Scientist: The target is a bacterial redox protein: MHTEAKHSLSGSVIHTDAPKDHDGEGKDFAPTDLLASSLGTCVITIMAIEAKRRGWKLGNIKIDVYKTMTSEGPRKIKTLVLEIFMPSDLDSQKYKILQNTANDCPVKLNLECSIDIKLKWH

The starting minibinder is: GLETLAEIEAIEFDEDDEEAIEEVKEEYEEEVEELREEYAEDPELADAEPNVLFIVLHLGDGTVYLIIIILKPIPLNQ

This is the structural model for those sequences.
């Protein structure tokens, strides 16, 4: 079973992409995986927008998001650890500005009271 | 038990370079299929299935980011 979300004003489309049939026997993204991915995506998006506003070339970014679930009580996300790999040629002032921007991303702000969120910068 | 690693990469493209964007998507789809084959051979991971998601972020100034999200079930570190 595929899900697709389209933002009609921008034309942005989100696809789940698996090579096998996944209509009930297959494996779609779990909702908690989409939640974890949305945090990483929010961090990237808000930094890219800030760099654009300032006229900076940002370059390529990598984020590893580690999701850990609770082992006792109701099953929910316990921890999201983001390891953020910024371009190596970004000067330190731009780097700090983008870090501050990312620390205030909306998804993080909405989740951080209920989920332990850690951003680790590289 | 298994936990989840989401590997996210954002690659910058000129917005009119649609062929290059599609080529990169195909490369990541192939990478994920290879990863699924590796998972199928590992008894600890055989019931798990890595997946991929693509998001195209248009900045409006002639730049796009292709955001690639690979979901990897991984063993607990214990």
């Amino acid at each position: 079973m595929h899900t697709e979300a389209k933002h009609s004003l921008s034309g942005s489309v989100i696809h789940t992409d698996a090579p096998k049939d996944h209509d009930g026997e297959g494996k779609d993204f779990a909702p908690t995986d989409l939640l974890a991915s949305s945090l990483g995506t929010c961090v990237i998006t808000i930094m890219a927008i800030e760099a654009k506003r300032r006229g900076w070339k940002l370059g390529n970014i990598k984020i590893d998001v580690y999701k850990t679930m609770t082992s006792e009580g109701p099953r929910k996300i316990k921890t999201l650890v983001l390891e953020i790999f910024m371009p190596s040629d970004l000067d330190s002032q731009k780097y700090k500005i983008l870090q501050n921007t990312a620390n205030d991303c909306p998804v993080k702000l909405n989740l951080e009271c209920s989920i332990d969120i850690k951003l680790k910068w590289h | 038990g298994l936990e989840t690693l989401a590997e996210i990469e954002a690659i910058e493209f000129d917005e009119d370079d649609e062929e290059a964007i599609e080529e990169v998507k195909e490369e990541y789809e192939e990478e994920v299929e290879e990863l699924r084959e590796e998972y199928a051979e590992d008894p600890e991971l055989a019931d798990a299935e890595p997946n991929v998601l693509f998001i195209v972020l248009h900045l409006g100034d002639g730049t796009v980011y292709l955001i690639i999200i690979i979901l990897k079930p991984i063993p607990l570190n214990q």

Colleague: All structures and effects on binding here are computed, not measured.

Scientist: What about binder replacements E7->Y, L53->P and L57->F? E7 sits near the target's like-charged D64, and the leucines touch its F29 and T45.

Colleague: The calculation strongly disfavors them and yields no reliable pose. Proline may disrupt the binder's second strand, though its effect isn't isolated.

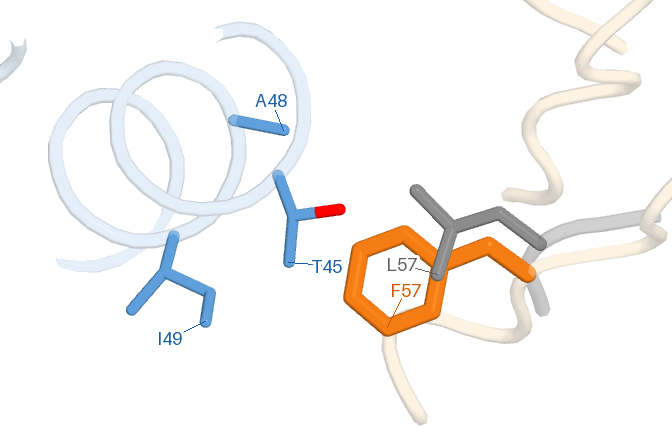
L57->F near target T45, A48 and I49, with the old side chain gray, the new orange and target residues blue. Throughout, dashed lines are the polar contacts of just the one model drawn; the description keeps to bonds found in a majority of the models.

Scientist: And E3->Y with L71->D? E3 contacts target T68 and M69; L71 rests against target F29 and D33.

Colleague: Predicted binding is greatly impaired, and the binder's placement is uncertain. Aspartate plausibly sacrifices hydrophobic packing while repelling target D33.

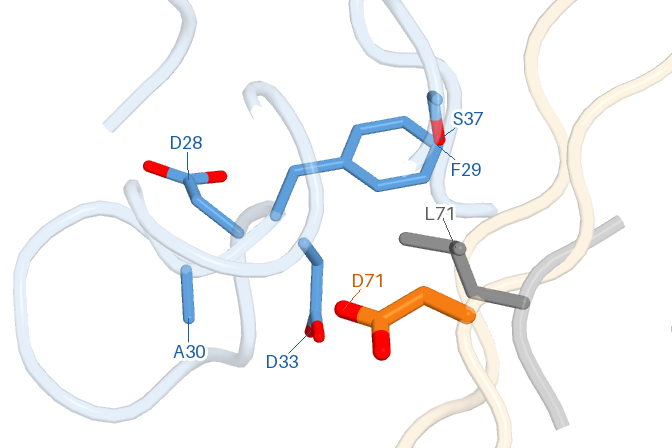
L71->D, overlaid on the earlier pose, near target F29 and D33.

Scientist: Next, E7->N beside target D64, with I55->M, where isoleucine grazes target I14 and T41?

Colleague: The calculation favors this mutant, making it the best design so far. The binder shifts and N7 hydrogen-bonds to D64, while M55 only brushes T41. Relieving charge repulsion probably contributes.

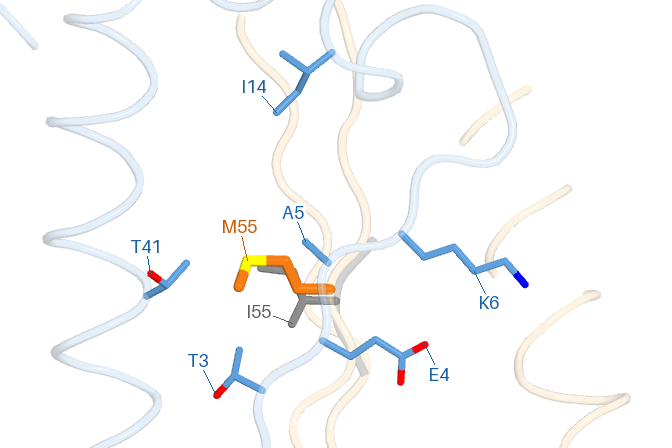
I55->M near target I14 and T41.

Scientist: Building on that, I8->V, E49->S and L59->I? I8 meets target G40, I44 and I63, E49 salt-bridges target K27, and L59 contacts target A48 and K52.

Colleague: These are strongly disfavored by the calculation. V8 keeps its backbone bond but packs against I44 alone, S49 disengages, and I59 leaves A48. The losses probably add up.

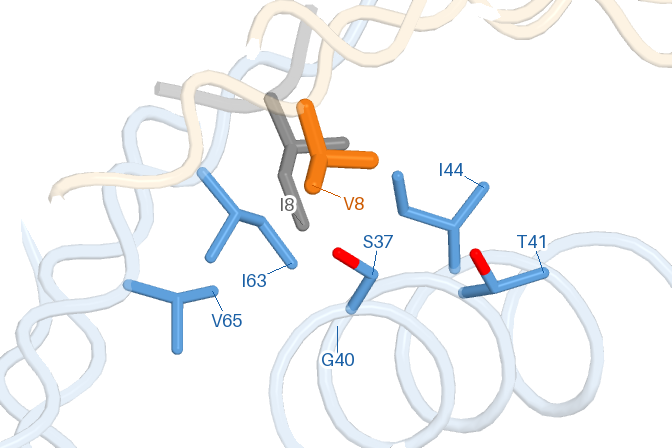
I8->V near target G40, I44 and I63.

Scientist: How about E3->Y, by target T68, with A10->T? A10 touches target I44 and pairs backbones with target I61.

Colleague: They are predicted to impair binding severely. No dependable complex emerges, but branched threonine may crowd the paired strands.

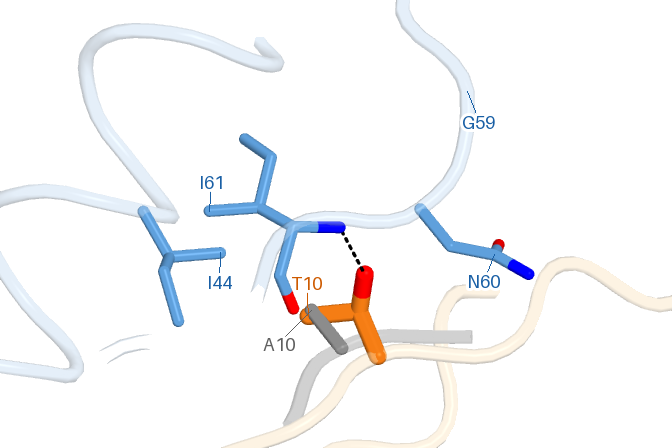
A10->T near target I44 and I61.

Scientist: And L5->F with L53->M? L5 lies against target D64 and Y66, L53 against target F29.

Colleague: The calculation disfavors the pair. F5 keeps its partners and M53 adds target I14 and L34, but the binder moves, its I74 leaving Y66 and its E3 losing a hydrogen bond. Those losses may outweigh the gains.

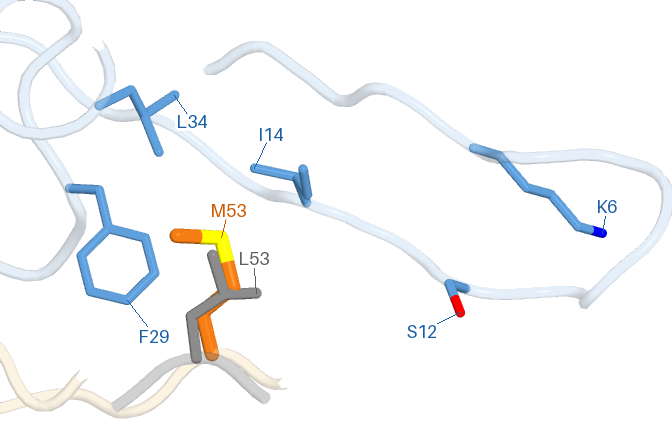
L53->M near target I14, F29 and L34.

Scientist: What of E3->I, N7->R and Y65->T? E3 contacts target T68 and M69, N7 bonds to target D64, and Y65 spans target A48 and G59.

Colleague: Modelled binding is heavily impaired. In a shifted pose, R7 salt-bridges D64 but approaches the target's positive K62, I3 makes little contact, and T65 nothing steady. Both repulsion and the missing tyrosine could matter.

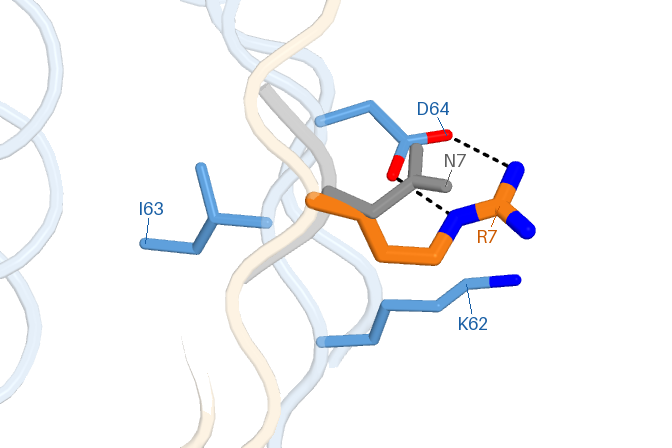
N7->R near target K62 and D64.

Scientist: Then T4->W and L5->Y? T4 contacts target D33 and K67, and L5 target D64 and Y66.

Colleague: This mutant is sharply disfavored by the calculation, with no trustworthy pose. The rings may be too bulky here.

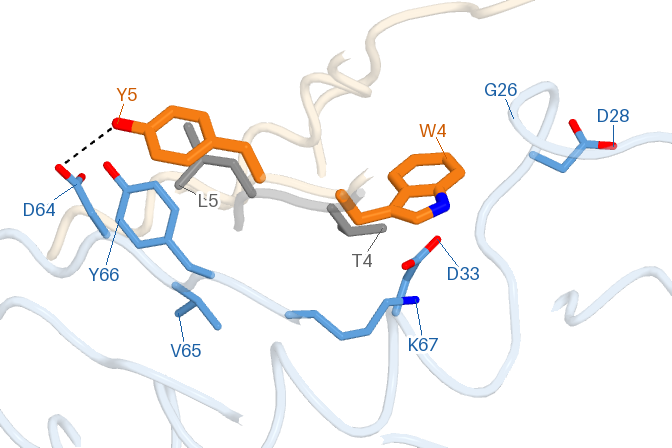
T4->W and L5->Y near target D33, Y66 and K67.

Scientist: What about E3->R and A6->F? E3 meets target T68 and M69, while A6 only pairs backbones with target V65.

Colleague: They are predicted to improve binding, and this becomes the best design so far. The binder shifts, R3 touches target Y66, and F6 nestles among target F29, D33, A36, V65 and K67. Filling that space plausibly outweighs binder T4 losing D33.

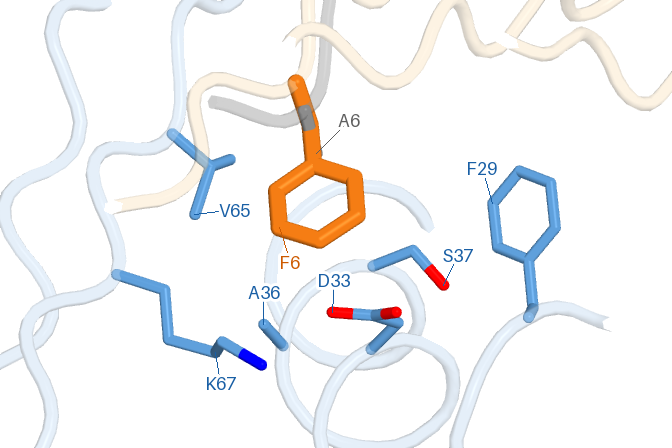
A6->F near target F29, A36 and V65.

Scientist: From there, F6->A in that hollow, N7->S at target D64, and M55->I, where methionine skims target T41?

Colleague: The calculation disfavors them. S7 still bonds to D64 and I55 still skims T41, but A6 retains only its backbone bond, making lost packing the likeliest cause.

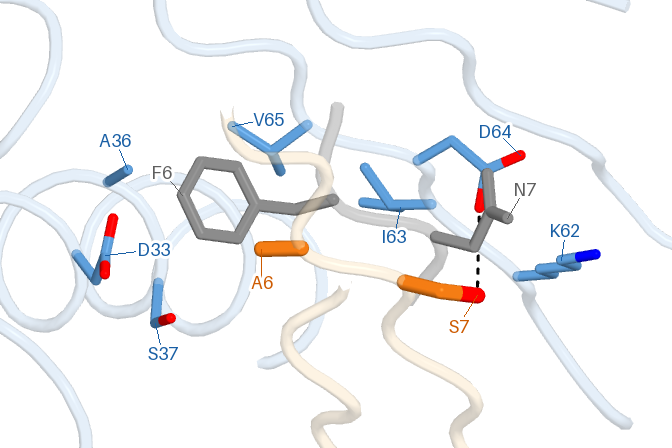
F6->A and N7->S near target A36, D64 and V65.

Scientist: And F6->L, E9->L and L53->Q? F6 fills the same hollow, E9 salt-bridges target K62, and L53 touches target F29.

Colleague: Favored by the calculation, this is now the best design so far. L6 fits against target F29, A36, S37 and V65, L9 lies along K62, and Q53 keeps F29 while hydrogen-bonding to target H15's backbone. Any of the three could contribute.

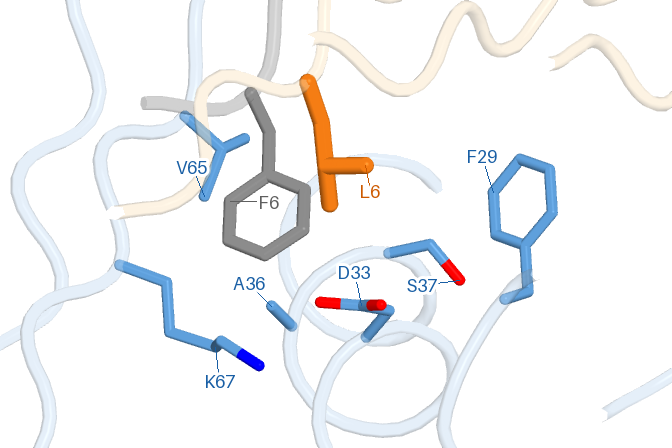
F6->L near target F29, A36, S37 and V65.

Scientist: On that design, A10->R and L71->Q? A10 contacts target I44 and I61, and L71 target F29 and D33.

Colleague: Expected binding is greatly impaired. R10 reaches target A48 and Q71 hydrogen-bonds to D33, but the backbone bond to I61 disappears and binder I8 and L9 lose packing. Arginine may pry the strands apart.

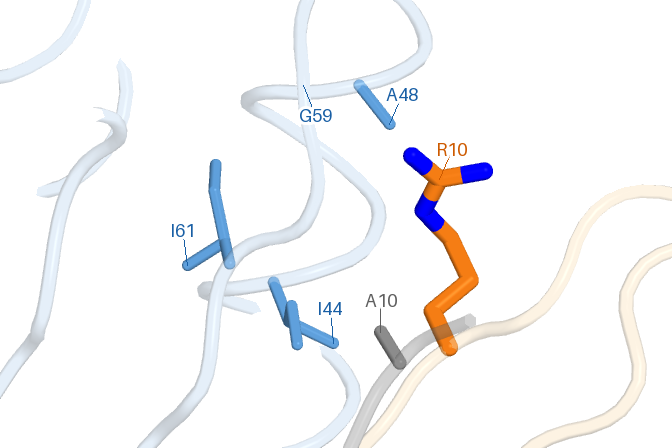
A10->R near target I44, A48 and I61.

Scientist: What about A10->I at that site, with E49->K, where glutamate touches target K27?

Colleague: That pair is disfavored by the calculation. K49 still touches K27, and I10 meets target I44 and T45, but the bond to target I61 is again missing. Bulk here seems to disturb strand pairing.

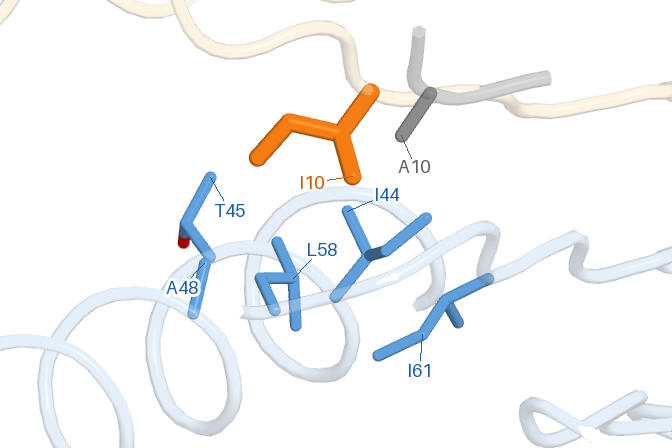
A10->I near target I44, T45 and I61.

Scientist: Next, R3->L and L59->G? R3 now only grazes target Y66 through T68; L59 contacts target A48 and K52.

Colleague: They are predicted to impair binding. L3 stays peripheral, while G59 keeps the backbone bond to K52 but loses A48, and binder Y65 loses its hydrogen bond. Glycine may loosen the loop.

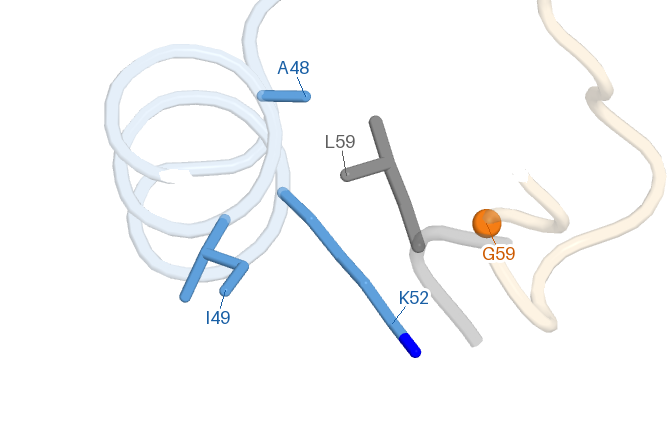
L59->G near target A48 and K52.

Scientist: And N51->D, L59->D and I69->Y? N51 hydrogen-bonds to target D28, L59 covers target A48, and I69 meets target F29 and S37.

Colleague: The calculation strongly disfavors this mutant. Y69 adds a hydrogen bond to target T41, but D51 faces the like-charged D28 and D59 abandons A48. Repulsion and lost packing probably dominate.

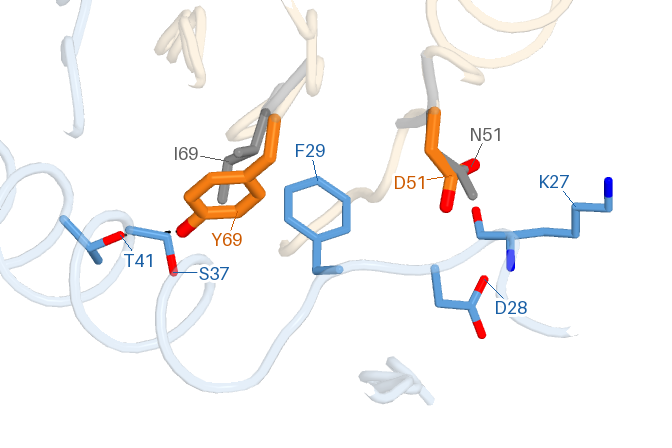
I69->Y and N51->D near target D28, F29 and T41.

Scientist: How about L9->E, Q53->L and D61->G? L9 touches target K62, Q53 target H15 and F29, and D61 target K52.

Colleague: Predicted binding is impaired. E9 retains K62 without a salt bridge, L53 loses H15, G61 hardly reaches K52, and binder E12 loses its bonds to target K57 and G59. The cost could be shared.

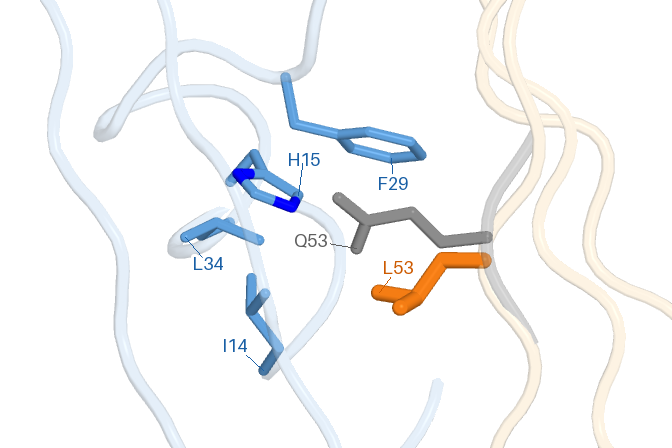
Q53->L near target H15 and F29.

Scientist: And Q53->L with N7->S, where the old residues bond to target H15 and D64, respectively?

Colleague: Computed binding is essentially unchanged, so the best design so far stands. S7 keeps the D64 bond and L53 touches F29. The H15 bond looks dispensable, which points toward L9->E or D61->G in the previous mutant.

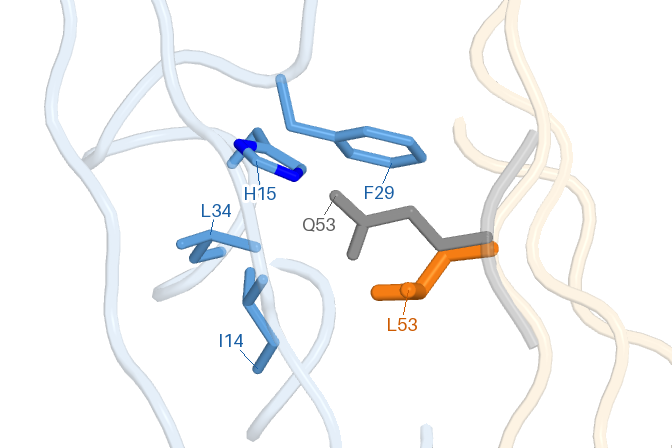
Q53->L beside target I14, H15, F29 and L34.

Scientist: What about L5->F and G60->A? L5 lies on target D64 and Y66; G60 just brushes target K52.

Colleague: The calculation disfavors them. Both new residues keep those contacts, so the cause is unclear, though binder L59 and Y65 lose hydrogen bonds and binder I8 loses some packing.

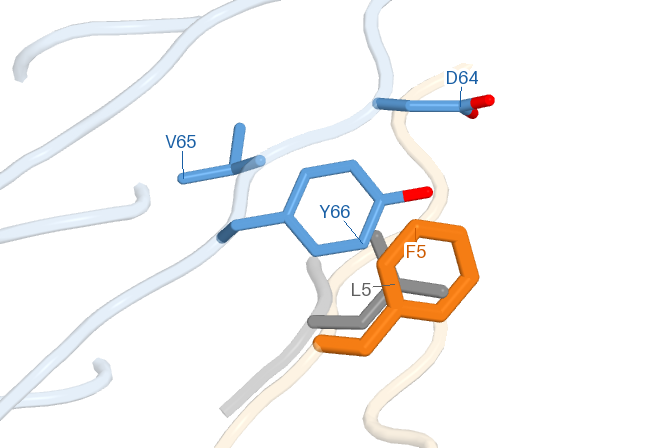
L5->F near target D64 and Y66.

Scientist: Which design is best overall?

Colleague: The one carrying E3->R, A6->L, E7->N, E9->L, L53->Q and I55->M, strongly favored over the start by the calculation: GLRTLLNILAIEFDEDDEEAIEEVKEEYEEEVEELREEYAEDPELADAEPNVQFMVLHLGDGTVYLIIIILKPIPLNQ

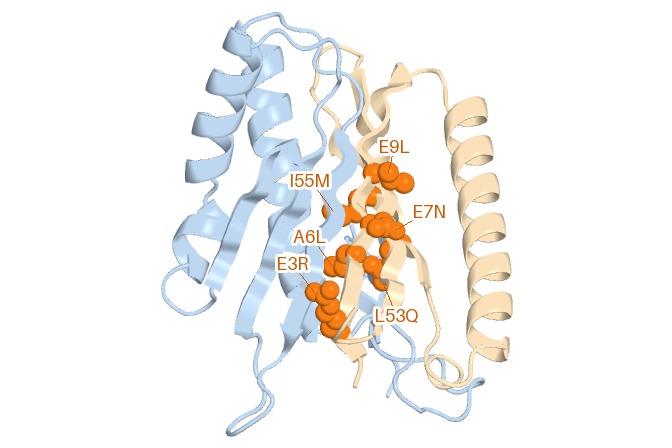
The final complex, with the target pale blue, the binder pale orange and side chains differing from the start as orange spheres.

Scientist: So what does this target want from a binder?

Colleague: The predictions favor a first strand whose positions 4, 6, 8 and 10 pair backbones with target K67, V65, I63 and I61. Along it, they prefer leucine or phenylalanine filling the hollow at 6, a neutral hydrogen-bonding residue at 7 facing target D64, isoleucine at 8 and a small alanine at 10.

Around that strand, they favor hydrophobic I69 and L71 against target F29, L59 and Y65 against target A48, and neutral N51 beside target D28. They argue against bulk at binder positions 4 and 10, aromatic rings at 5, proline within a strand, and like charges near target D28, D33, K62 or D64. Because the replacements come in groups, each single-position preference remains an inference.